# Side-chain swaps in a minibinder against a DUF3783 protein

The target is a DUF3783 domain-containing protein from Candidatus Egerieicola.

Target sequence: MKARIVRQKRALLWGVDPAGEPAVSTIGICDRLGIVCRLPGKEGWTERVETLLDTPDTQGCPWEQPPLLLLSGLTDAELDDLLAQLRGAKAVWPYKAVVTPYNRSWSLEKLYRELEQEHRAVTGGGNEE

Starting binder sequence: QEEREELRDALADSIILFRFLRIYARRAKGRPDTPEERREAAEIIRLMEKYRRRARELRRRLRQ

Every structure and outcome here is a computed prediction, not a laboratory measurement.

## I44F

Problem: Is the I44F candidate predicted to enhance affinity, reduce it or leave it unchanged?

Solution: I44F is predicted to enhance affinity and becomes the parent sequence. On the binder's second helix, I44 rests against T100 in a target loop, whereas F44 also reaches target P101. The broader ring probably covers more of this loop, and proline is a good partner for an aromatic face.

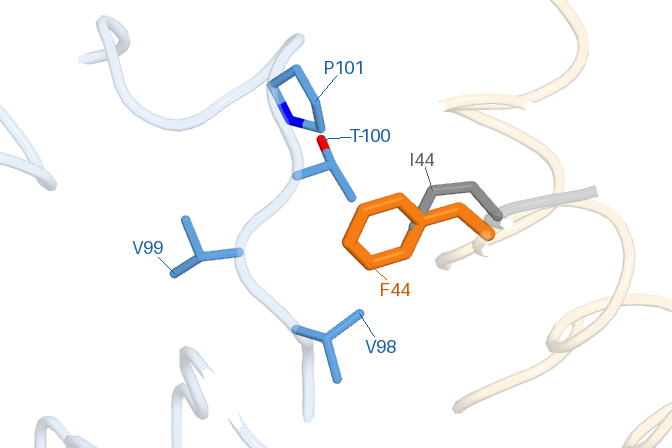
I44F beside target V98, V99, T100 and P101, with the old side chain gray, the new one orange and target residues blue. Each close-up shows one of several predicted models, with close polar atoms joined by dashes; the text goes by what most predictions agree on, which may be fewer bonds.

## A10I/I23G

Problem: How does the modelled binding of A10I/I23G compare with that of the parent sequence?

Solution: It is about the same, so the parent stays. Both swaps lie on the binder's first helix. I10 leans on target R87 as alanine does, while glycine gives up I23's contact with target E118. Binder R26 loses its salt bridge to that glutamate, and binder E6 gains one to target R87, so the changes may cancel.

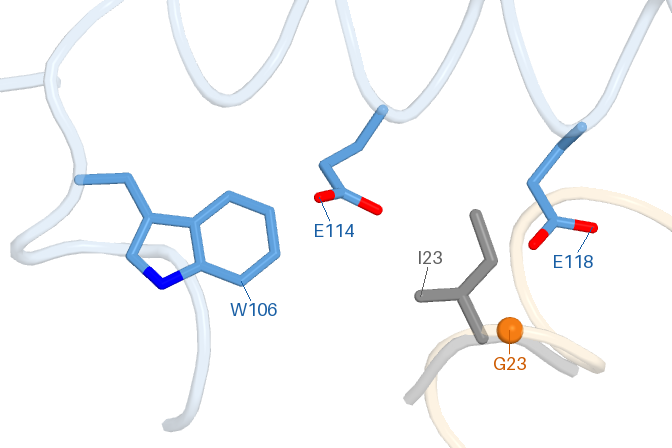
I23G near target W106, E114 and E118.

## R22D/F44Y

Problem: Does R22D/F44Y impair predicted binding?

Solution: Yes, severely, and the candidate is dropped. Binder R22 pairs with target E118, but D22 holds no steady contact and brings a like charge toward it. Y44 keeps the contacts with target T100 and P101. Charge reversal is the more visible suspect, though the added hydroxyl is not tested alone.

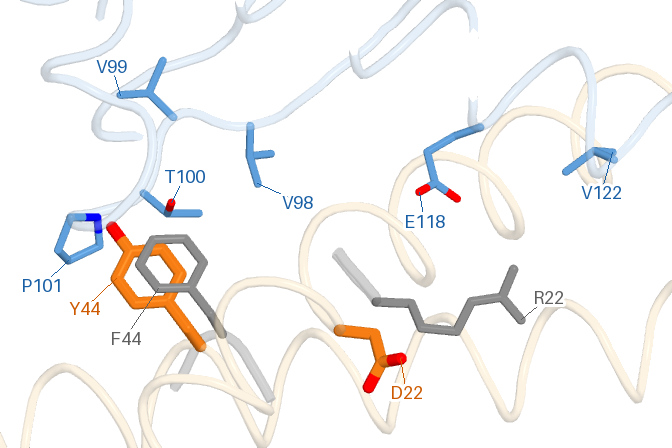
R22D and F44Y with target T100, P101, E118 and V122.

## K50H/R54K

Problem: How should the predicted effect of K50H/R54K on affinity be classed?

Solution: It is enhancing, and both second-helix swaps enter the parent sequence. K50 forms salt bridges with D76 and D80 on a target helix; H50 lies against both and hydrogen-bonds to D80. K54 keeps arginine's salt bridge to target D80 and adds close packing. Farther away, binder E40 gains a bridge to target R104. A snugger fit around the aspartates may explain the gain, but neither swap can claim it alone.

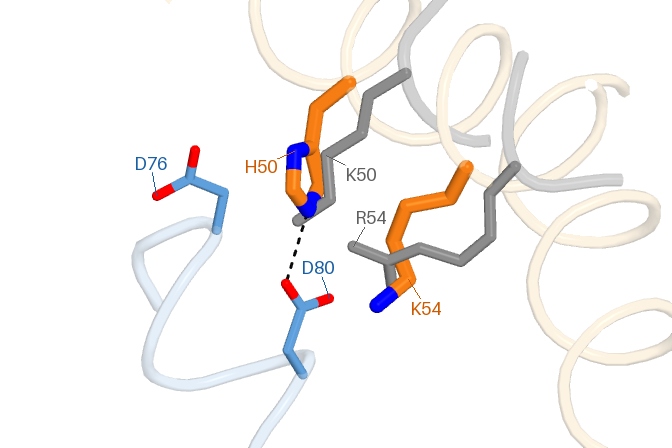
K50H and R54K facing target D76 and D80.

## L21A/I23P/E40D

Problem: Is L21A/I23P/E40D expected to bind more or less tightly than the parent sequence?

Solution: It is predicted to bind far more weakly and is set aside. Binder L21 sits on V98 in a target strand, which alanine only grazes. D40, a carbon shorter than glutamate, loses the bridge to target R104 and most contact with P101. P23 trades target E118 for Y102. Lost nonpolar packing is a plausible cause, although three swaps share the result.

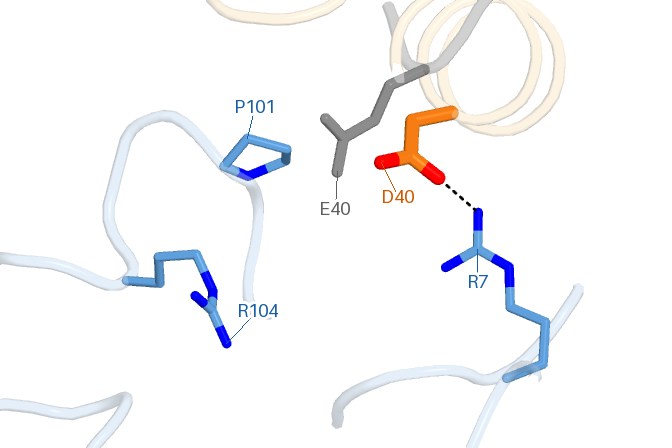
E40D near target R7, P101 and R104.

## E6K/Y24E/E43K

Problem: Does predicted binding suffer with E6K/Y24E/E43K?

Solution: Yes, it weakens, and the parent is kept. Binder Y24 spans target T100, P101 and Y102, whereas E24 reaches only T100, albeit with a hydrogen bond. K43 loses the salt bridge to target R7, and K6 loses a faint contact with target R87. Reduced loop coverage and positive charges near arginines could both contribute.

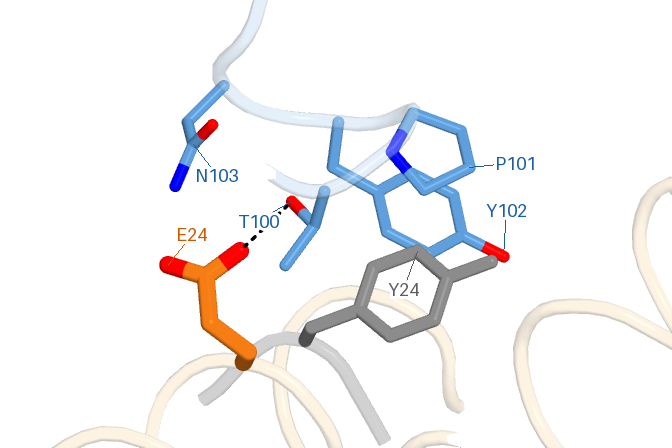
Y24E beside target T100, P101, Y102 and N103.

## L47V

Problem: Is L47V enhancing, reducing or neutral for computed affinity?

Solution: It reduces computed affinity and is not kept. From the binder's second helix, L47 touches target D76 and L79, but valine reaches only D76. Binder Y51 gains a hydrogen bond to the backbone of target D80, evidently too little to compensate. This lone swap suggests that leucine's reach to a nonpolar partner matters.

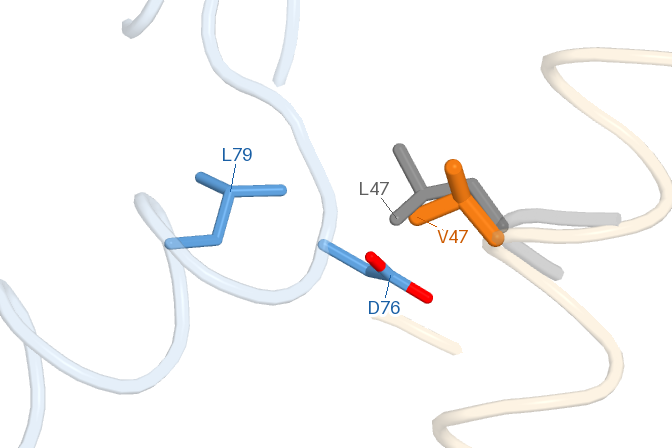
L47V against target D76 and L79.

## D9A/L21A

Problem: How does D9A/L21A bind in the model, relative to the parent sequence?

Solution: Its predicted binding is much weaker, so the parent stands. A9 settles against target R87, which D9 only brushes, but A21 lets go of target V98. The binder shifts, and its Y24 leaves target P101. A second large drop involving L21A suggests that this leucine helps seat the first helix, though neither candidate isolates it.

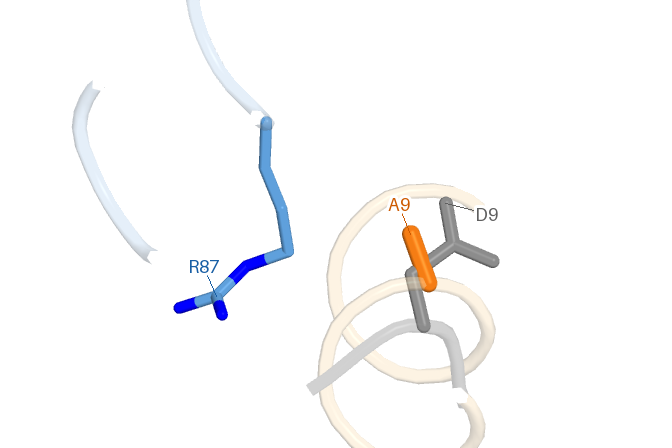
D9A next to target R87.

## H50S/K54H

Problem: Is modelled binding impaired by H50S/K54H?

Solution: Yes, greatly, and both swaps are discarded. Serine loses H50's packing on target D76 and D80, along with the hydrogen bond. H54, shorter than lysine and usually uncharged, forms no salt bridge and scarcely meets target D80. This acidic patch seems to need donors or positive charges that can reach it.

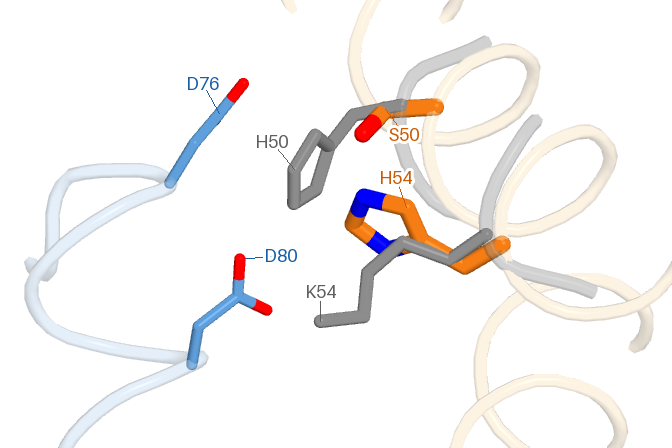
H50S and K54H opposite target D76 and D80.

## R19M/R22H

Problem: Which way does R19M/R22H move predicted affinity, if at all?

Solution: It lowers it sharply, leaving the parent in place. On the binder's first helix, R19 lies against target V122 and forms a salt bridge with E118; methionine keeps only V122. H22 loses arginine's marginal contact with target E129. Removing two positive charges near target glutamates is the likely cost.

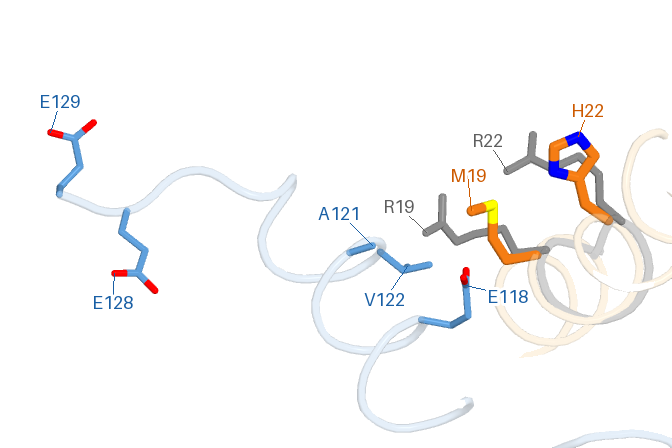
R19M and R22H near target E118, V122, E128 and E129.

## E6Y/E43A/F44I

Problem: What binding is predicted for E6Y/E43A/F44I, compared with the parent sequence?

Solution: Far weaker binding is predicted, and the candidate goes no further. Y6 gains packing on target R87, but A43 cannot bridge to target R7. Binder F44 covers target V99, T100 and P101 in this parent, while I44 touches T100 and Y102. The result agrees with the earlier preference for phenylalanine, though the lost bridge may also count.

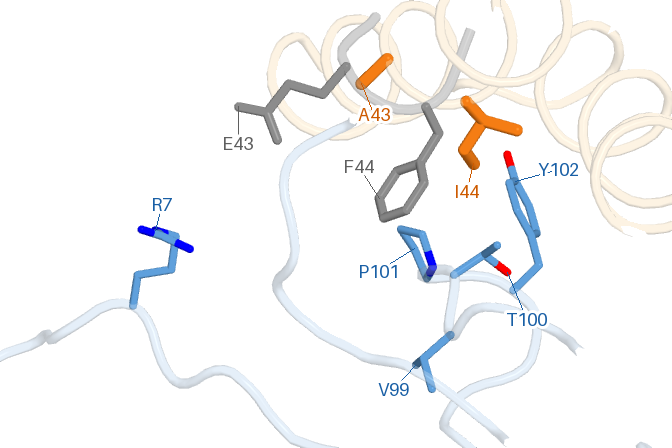
E43A and F44I with target R7, V99, T100, P101 and Y102.

## I16Y/Y24F/R26T

Problem: Does I16Y/Y24F/R26T harm predicted binding?

Solution: Yes, by a wide margin, so the parent remains. Y16 improves on isoleucine's glancing contacts by hydrogen-bonding to the backbone of target K96, but binder D13 loses its packing on that lysine. F24 leaves target T100 and P101 for N103 and W106, keeping Y102. T26 drops a faint contact with target E129. The ring's move may matter, but the contacts single out no cause.

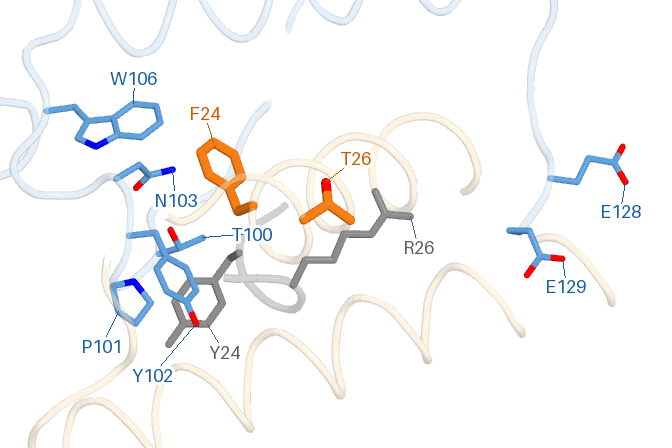
Y24F and R26T around target T100, P101, Y102, N103, W106 and E129.

## L17A/E40N

Problem: Would L17A/E40N be predicted to enhance, reduce or preserve affinity?

Solution: It greatly reduces predicted affinity and is rejected. In the parent, binder L17 rests on A97 in the target strand, and binder E40 meets target P101 and R104. The candidate has no reliable bound arrangement, so its contacts cannot be read. Either the lost nonpolar bulk or the lost charge could be responsible.

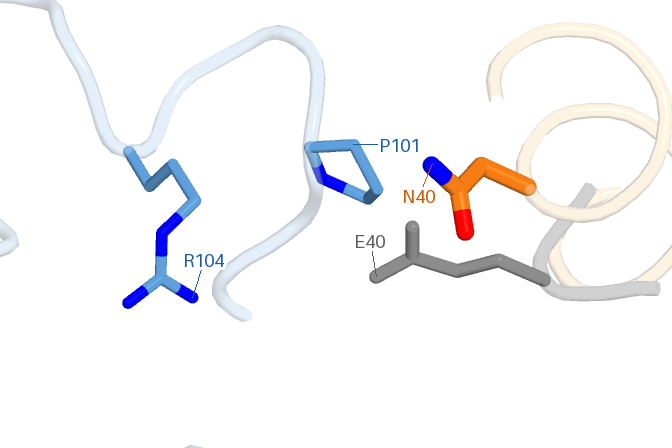
E40N with target P101 and R104.

## A10M/E40D

Problem: How tightly is A10M/E40D expected to bind, next to the parent sequence?

Solution: Predicted binding is about equal, and the parent is retained. M10 touches target R87 just as alanine does. D40 loses target P101 and the bridge to R104. Unless methionine compensates, that bridge is dispensable, which points to other swaps in the earlier candidates that changed binder E40.

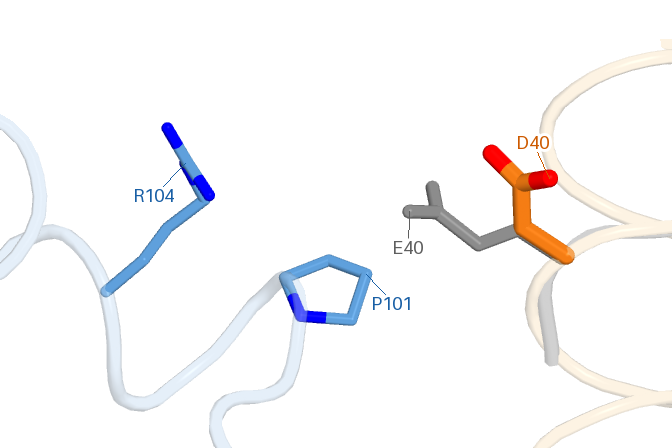
E40D beside target P101 and R104.

## I23N/L47R

Problem: Is computed binding impaired by I23N/L47R?

Solution: Yes, it is impaired, and neither swap is kept. N23 replaces packing on target E118 with a hydrogen bond. R47 bridges to target D76 and bonds to the backbone of L74, but gives up L79. Binder L21 also leaves target V98. The new polar bonds apparently fail to repay the lost nonpolar contacts, echoing L47V.

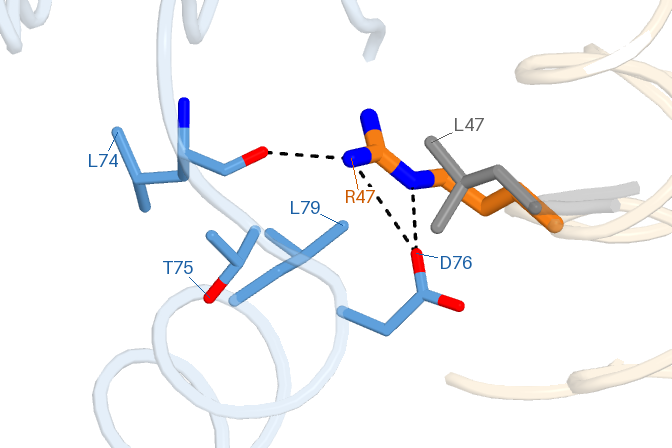
L47R among target L74, T75, D76 and L79.

## L17T

Problem: How would you classify the predicted effect of L17T?

Solution: It is strongly affinity-reducing, so leucine stays. Binder L17 lies on target A97, while with threonine no dependable complex emerges. This swap stands alone, which shows that the position matters. A short, polar side chain probably cannot fill the largely nonpolar space beside the target strand.

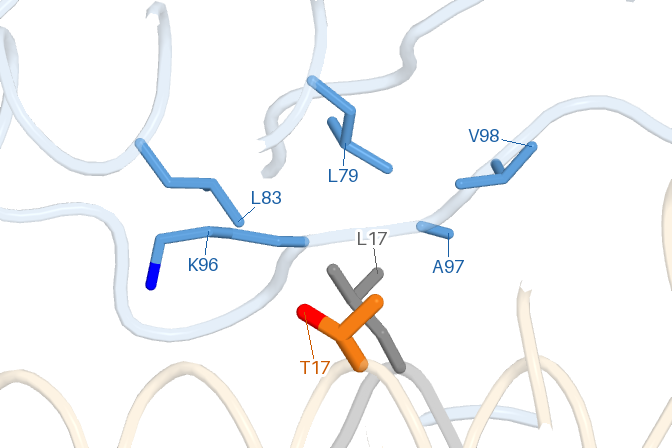
L17T near target L79, L83, K96, A97 and V98.

## L17M/F20S/I23P

Problem: How does the predicted binding of L17M/F20S/I23P compare with the parent's?

Solution: It is tighter, and all three swaps join the parent sequence. The binder shifts, with M17 reaching target L83, K96 and V98 in place of leucine's A97. S20 gives up phenylalanine's contacts with target L111 and L115, keeps A97 and hydrogen-bonds to the backbone of V98. P23 moves from target E118 to Y102. Binder R19 loses its bridge to target E118, while binder E6 gains one to target R87.

A long, flexible methionine and a small serine may together seat the helix better along the strand. Proline usually strains a helix, and I23P also appears in a much weaker candidate, so the credit belongs to the combination.

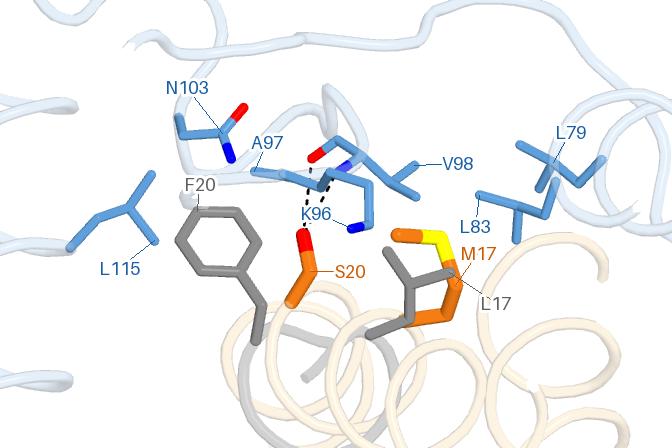
L17M and F20S with target L83, K96, A97, V98 and L115.

## L21K/L47I

Problem: Does L21K/L47I weaken predicted binding?

Solution: Yes, drastically, and the parent is unchanged. Binder L21 covers target V98, and binder L47 meets target D76 and L79, but the candidate finds no trustworthy placement. Lysine would bring charge to a nonpolar contact, and isoleucine branches near the backbone, as valine does. Either could disturb the fit.

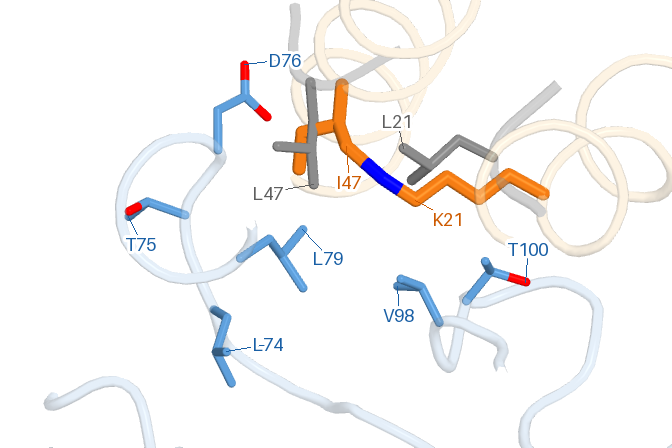
L21K and L47I with target D76, L79, V98 and T100.

## What this target wants from a binder

The best design carries L17M/F20S/I23P/I44F/K50H/R54K. It is predicted to bind far better than the starting binder, with a confidently modelled interface.

Final binder sequence: QEEREELRDALADSIIMFRSLRPYARRAKGRPDTPEERREAAEFIRLMEHYRRKARELRRRLRQ

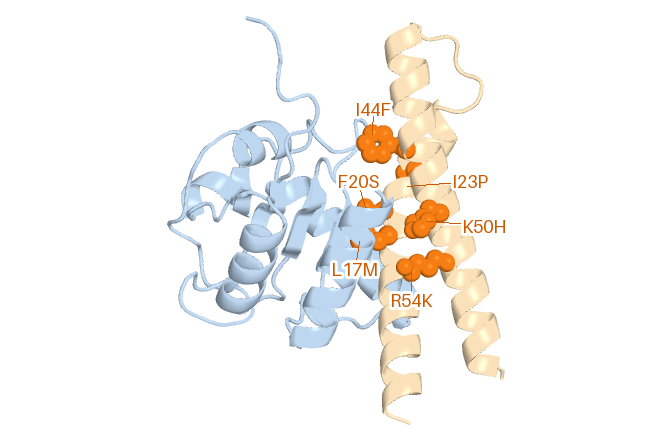
The final complex, with the target pale blue, the binder pale orange and side chains that differ from the start as orange spheres.

The predictions favor long nonpolar side chains over target L79, L83 and V98: methionine or leucine at binder position 17, and leucine at 21 and 47. Alongside M17 and P23, they favor a small serine at 20 that bonds to the target strand's backbone. Over the target loop from T100 to Y102, they favor binder F44 and Y24.

Around this core, the modelled interface matches polar groups to the target's charges. Binder H50, Y51 and K54 engage target D80, while binder E6 and D13 pair with target R87, and D13 also with K96. Binder positions 10, 23 and 40 appear more tolerant.

The predictions argue against short or polar residues at binder position 17, and against shrinking or charging 21 and 47. On evidence from combined swaps, they also disfavor shortening the side chains at 50 and 54, or removing the positive charges at 19 and 22. An extra hydrogen bond or salt bridge is no assurance of better predicted binding when it costs nonpolar packing.